Student: The target is an MmcQ/YjbR family DNA-binding protein from Carnobacterium, possibly just one domain of it: MNIASRQAFLTAEGKKLAGAKVALKEEWGSMAFTVGDKLYALMGENKDGKEIITVKGLPEDNERLREDFHSVTYGYYMNKTHWISIDLSTTELEDGHILVLLKKSYHLIVEKLPKKIQKELQNTKEMN

The starting binder is a nanobody, numbered sequentially along its chain: EVQLVESGGGLVQAGGSLRLSCVASGISISDILLAWYRQPPGNERDWVATITPDKTSYADSVKGRFTVSRDNAKNTLYLQMNSLEPEDTATYYCWDLEDGIWGQGTLVTVSS

Where do they meet?

Tutor: On a patch of target strands and loops. From the binder's CDR1, D31 lies against target K80, I32 against M78, and L33 against W28 and Y77. In CDR2, T52 and P53 touch target Y77, and D54 touches K47. In CDR3, W95 meets target W28, L97 sits among W28, L39 and M78, E98 hydrogen bonds to W83, and the backbone of D99 bonds to K38. The binder's framework residues Y37 and W47 reach target E27. All the structures and binding outcomes here are computed, and none comes from an assay.

Student: Does D54Y, in CDR2, compromise recognition of the target?

Tutor: No, predicted recognition is about the same. The aspartate touches target K47, and the tyrosine keeps that contact while reaching Y76 and Y77. Binder E98 also comes against target N79. Perhaps the added aromatic contact only makes up for losing a negative charge near a lysine. We keep the starting design.

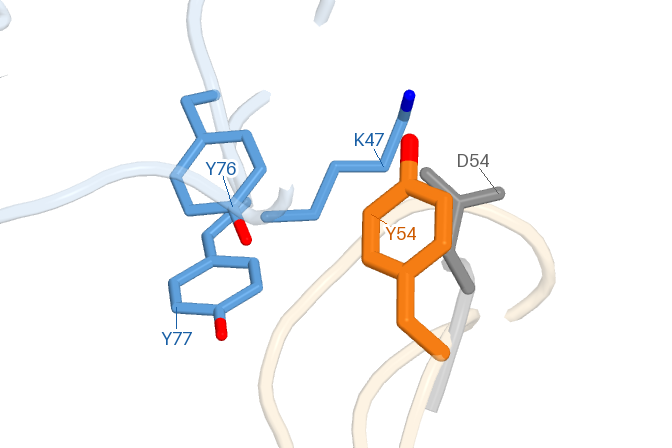
D54Y with target K47, Y76 and Y77, showing the old side chain in gray, the new one in orange and the target's residues in blue. These views use one predicted model apiece and draw its polar contacts as dashes; some don't hold up in repeat predictions, and the text doesn't count them.

Student: Would the G100W variant bind better or worse than the starting design?

Tutor: Better, by prediction. This CDR3 glycine has no side chain and makes no lasting contact. Tryptophan spreads across target T34, D37, K38 and L39, and nearby, binder E98 gains contact with target M78 and N79, including a hydrogen bond to the N79 backbone. The broad ring probably covers unused surface, where even polar residues offer carbon atoms to rest on. This becomes the best design so far.

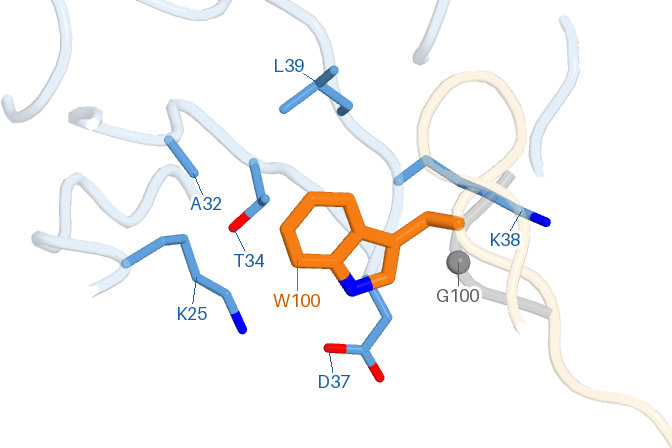
G100W with target K25, A32, T34, D37, K38 and L39.

Student: I only have budget for replacements that improve binding. Does P53L qualify?

Tutor: It doesn't; predicted binding falls steeply. The CDR2 proline rests against target Y77, whereas the leucine variant has no reliable placement on the target. Leucine is hydrophobic too, so my inference is that proline's compact ring, or its restraint on the loop backbone, is what counts. P53 stays.

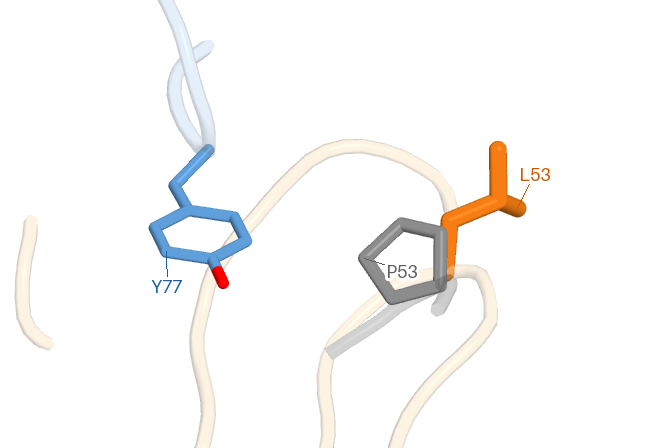
P53L with target Y77.

Student: Can I order E98Q without worrying about losing binding?

Tutor: Yes, binding is predicted to improve. In CDR3, the glutamate touches target M78, N79 and W83, with hydrogen bonds to W83 and the N79 backbone. Glutamine stays against M78 and W83 and keeps the backbone bond, but gives up the W83 bond and the other contact with N79. Binder P53 also drifts off target Y77.

Those losses don't explain a gain. Possibly a neutral amide is easier to bury beside methionine and tryptophan, and it can donate a hydrogen bond as well as accept one. The best design so far now carries G100W and E98Q.

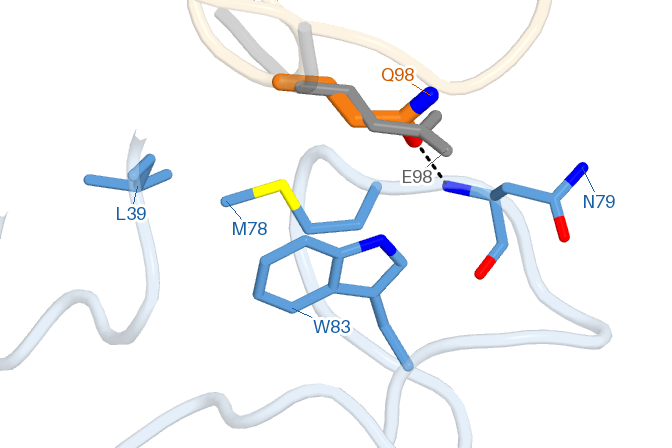
E98Q with target L39, M78, N79 and W83.

Student: Does L33F, in CDR1, compromise recognition?

Tutor: Yes, the modelled recognition is weaker. Like leucine, phenylalanine touches target W28 and Y77 and makes a backbone-to-backbone hydrogen bond with Y77. Around it, binder P53 regains target Y77, while binder T50 loses contact with target W28. The larger ring may nudge its neighbours, though such similar contacts leave the cause uncertain. We keep L33.

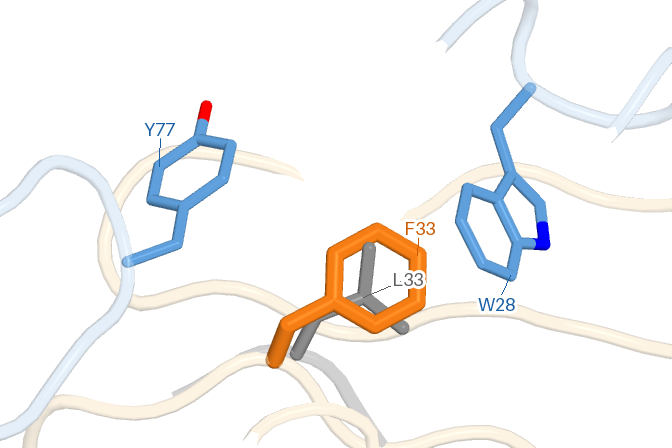
L33F with target W28 and Y77.

Student: Would W95N bind better or worse than the best design so far?

Tutor: Much worse, in the prediction. This CDR3 tryptophan lies against target W28, and with asparagine no dependable complex emerges. A small polar amide presumably cannot supply the broad surface that one tryptophan offers another. The replacement is dropped.

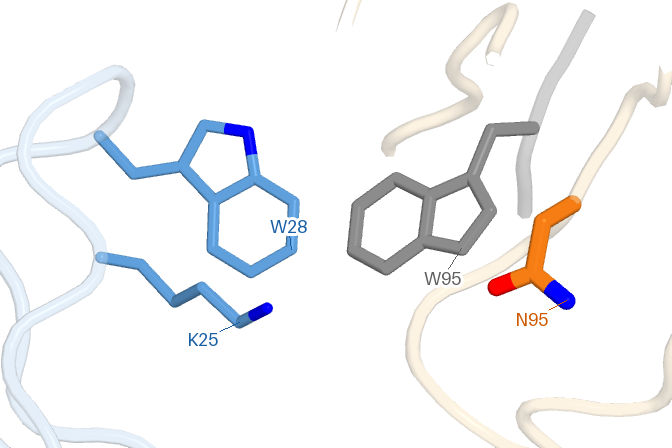
W95N with target K25 and W28.

Student: Back at binder position 33, does L33I earn a place in my budget?

Tutor: It doesn't; computed binding goes down a long way. Isoleucine still touches target Y77, but loses leucine's contact with W28 and the backbone bond to Y77. Binder L97 also comes away from target L39 and M78. Binder P53 and D54 gain contact with target Y77, D54 with a hydrogen bond, yet that doesn't compensate.

Isoleucine is the same size as leucine but branches closer to the backbone. Together with the phenylalanine result, this suggests that the position needs a particular shape as well as hydrophobicity. L33 remains.

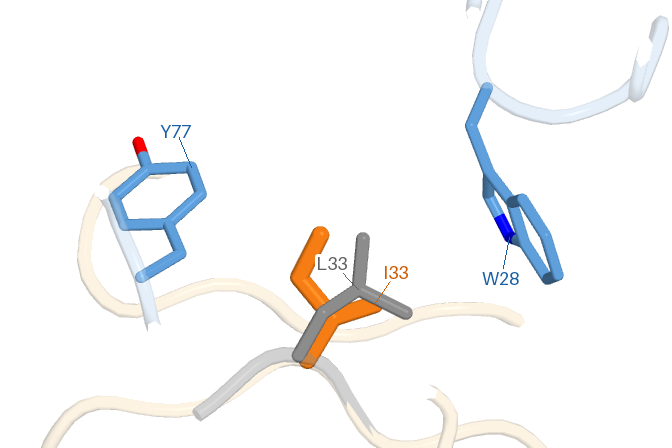
L33I with target W28 and Y77.

Student: Is D99F safe to order without losing binding?

Tutor: No, binding is expected to drop sharply. This CDR3 aspartate bonds to target K38 through its backbone, and the phenylalanine variant finds no convincing position on the target. A side-chain swap could in principle preserve a backbone bond, so the contacts don't explain the loss. Aspartate may help shape the loop, or its charge may suit the nearby lysine. We keep D99.

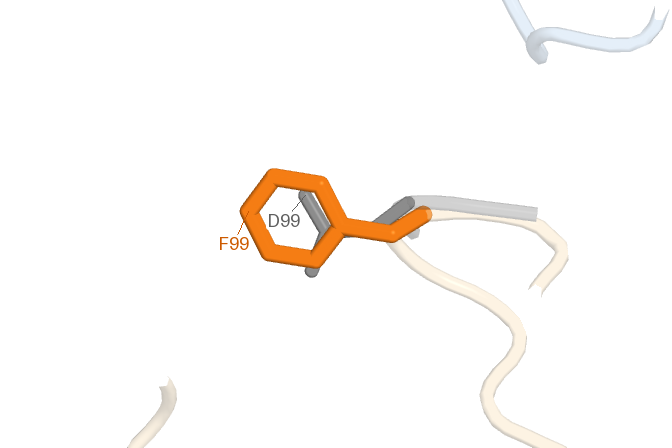
D99F, with no target residue close enough to be drawn.

Student: Does W95Y compromise recognition?

Tutor: Yes, predicted recognition suffers badly. Tyrosine is aromatic, but where the tryptophan sits against target W28, this variant has no trustworthy bound arrangement. Since asparagine also fares poorly, I infer that the position needs the size and shape of tryptophan's fused rings. W95 stays.

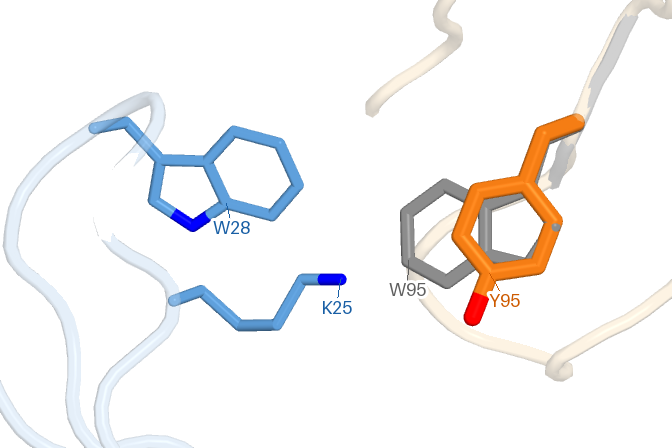
W95Y, laid onto the earlier design's pose, with target K25 and W28.

Student: Would L97F, in CDR3, bind better or worse than the best design so far?

Tutor: Far worse, as modelled. Leucine nestles among target W28, L39 and M78, while the phenylalanine variant cannot be placed with any certainty. Those hydrophobic neighbours might seem to welcome a ring, but a wide, rigid one may not fit between them. It isn't carried forward.

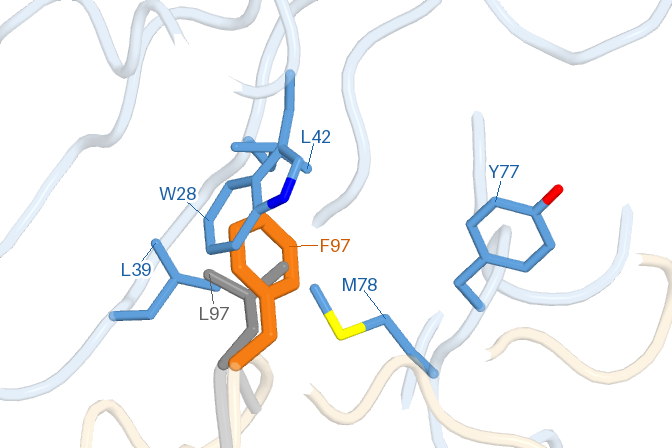
L97F with target W28, L39, L42, Y77 and M78.

Student: Does D99W qualify as an improvement worth paying for?

Tutor: It doesn't; predicted binding is far lower. The aspartate's backbone bond to target K38 gives way to a complex too uncertain to read. As with phenylalanine, a bulky aromatic replaces a small acid that has no evident side-chain contact to improve on. That fits a role in loop shape or charge without telling us which. D99 is retained.

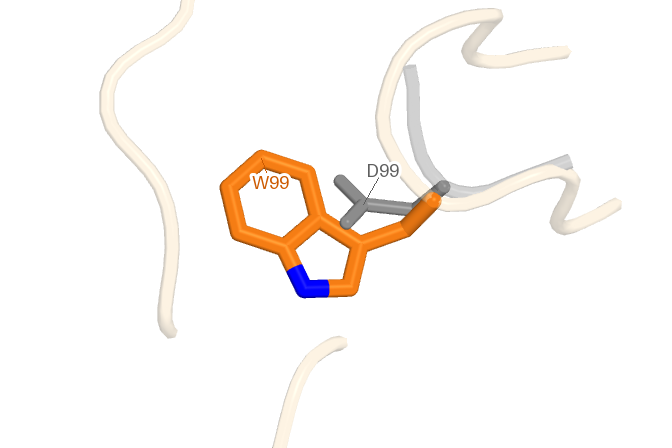
D99W, laid onto the earlier design's pose, with no target residue close enough to be drawn.

Student: Can I order Q98F without risking binding?

Tutor: No, the predictions point to a large drop. Glutamine fits against target M78 and W83 and bonds to the N79 backbone; phenylalanine yields no credible binding geometry. Both glutamate and glutamine are slender and have a polar tip, so a bulky ring unable to hydrogen bond probably lacks what this spot needs. We keep Q98.

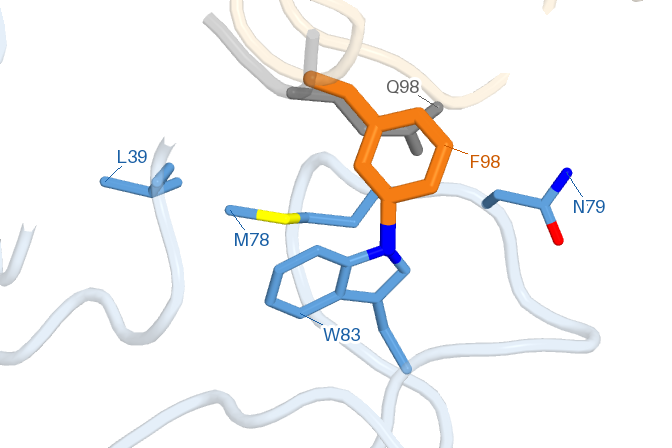
Q98F with target L39, M78, N79 and W83.

Student: Does D31L, in CDR1, compromise recognition?

Tutor: Yes, severely, according to the prediction. The aspartate lies against target K80, and the leucine variant doesn't settle reliably on the target. A likely reason is that the acid complements the lysine's positive charge, which leucine cannot do. D31 stays.

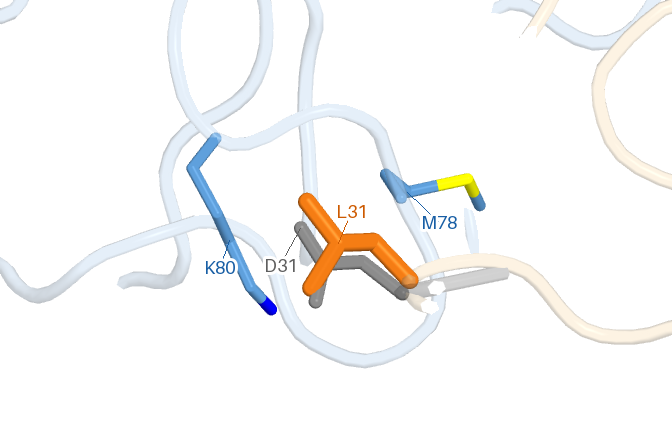
D31L, laid onto the earlier design's pose, with target M78 and K80.

Student: Would L97P bind better or worse than the best design so far?

Tutor: Its computed binding is much worse. Leucine reaches target W28, L39 and M78, but with proline there is no well-defined complex. Proline has little reach, lacks a backbone NH and restricts the chain, so it may both leave a gap and distort CDR3. We set it aside.

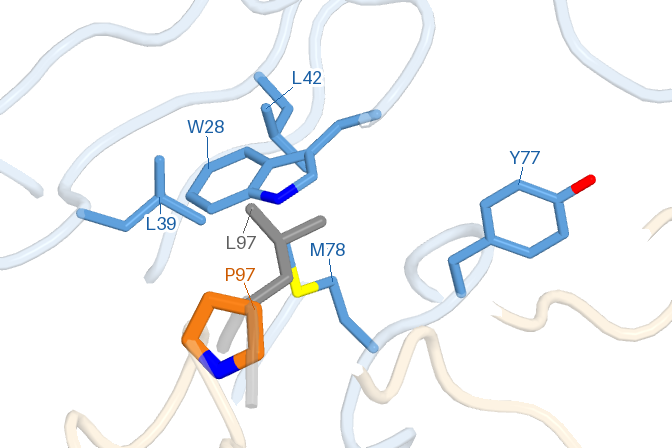
L97P with target W28, L39, L42, Y77 and M78.

Student: At the same position, does L97R qualify for my budget?

Tutor: It qualifies; predicted binding goes up by a large margin. Arginine keeps leucine's contact with target W28, leaves L39 and M78, and reaches L42. The surrounding interface shifts too. Binder L33 loses target W28 and Y77, including the backbone bond, while binder T52 and D54 gain hydrogen bonds to Y77 and P53 returns to that ring.

A long, flexible chain may thread where a rigid phenylalanine or a short proline cannot, and its charged end could interact favorably with a tryptophan ring. With so much rearranged, I can't assign the gain to any one contact. L97R joins G100W and E98Q in the best design so far.

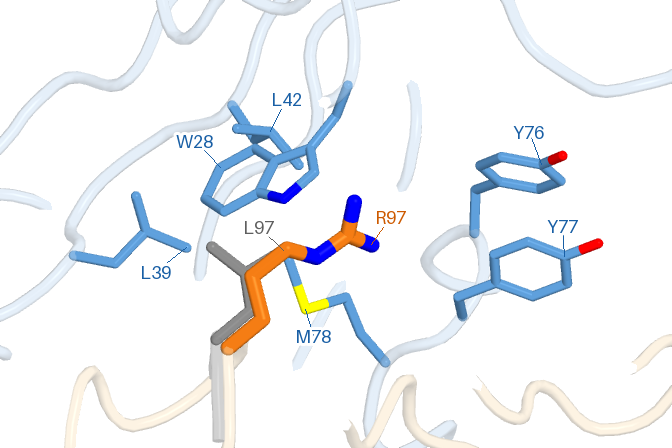
L97R with target W28, L39, L42, Y76, Y77 and M78.

Student: Can I order S57T without worrying about losing binding?

Tutor: Yes, predicted binding holds about steady. At this CDR2 position neither serine nor threonine makes a persistent contact with the target, so the extra methyl group probably has little to act on. We keep S57.

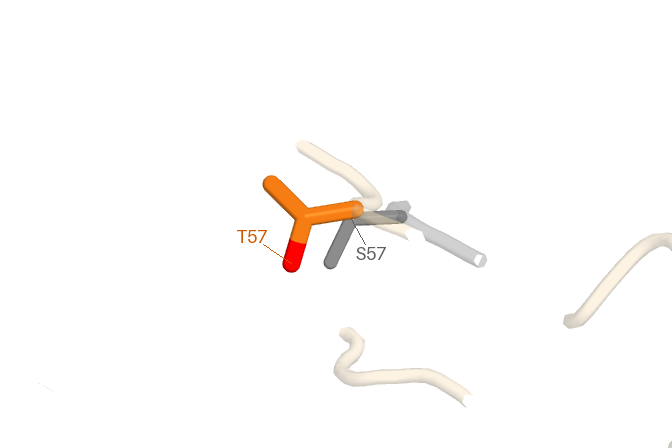
S57T, with no target residue close enough to be drawn.

Student: Which design is best overall?

Tutor: The one carrying L97R, E98Q and G100W, all in CDR3. It has a confidently modelled interface and is predicted to bind far better than the start. Its sequence is: EVQLVESGGGLVQAGGSLRLSCVASGISISDILLAWYRQPPGNERDWVATITPDKTSYADSVKGRFTVSRDNAKNTLYLQMNSLEPEDTATYYCWDRQDWIWGQGTLVTVSS

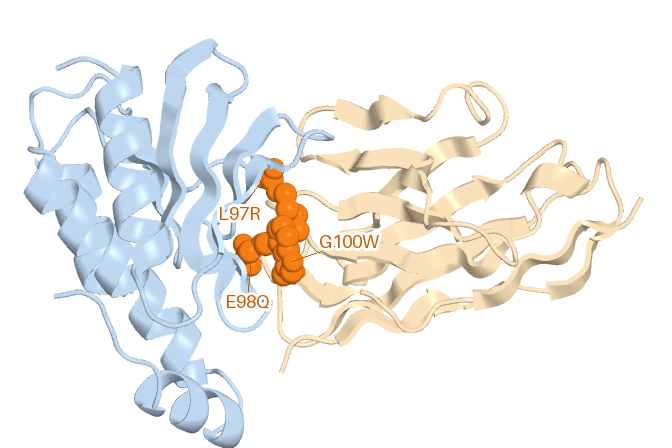
The whole final complex, with the target in pale blue, the binder in pale orange and the side chains that differ from the start as orange spheres.

Student: So what does this target want from a binder?

Tutor: The predictions favor a CDR3 built around target W28. They prefer the full tryptophan at binder position 95, and a long, flexible arginine at 97 that reaches target W28 and L42. At 98 they favor a neutral amide beside target M78 and W83, bonded to the N79 backbone. At 100 they favor tryptophan, which in the final design covers target K25, W28, A32, T34, D37, K38 and L39.

Around that, they favor keeping binder D99, whose backbone bonds to target K38, and D31, which finally forms a salt bridge with target K80. Binder I32 rests on target M78, and binder T52, P53 and D54 gather around target Y77, with hydrogen bonds from the two polar residues.

They disfavor asparagine or tyrosine at binder position 95, phenylalanine or proline at 97, aromatic bulk at 98 or 99, and leucine at 31 or 53. At 33, leucine beats phenylalanine and isoleucine, though that comparison comes before L97R takes it out of contact. Added hydrophobic bulk helps the predicted binding only at 100, where it covers surface the binder otherwise leaves bare.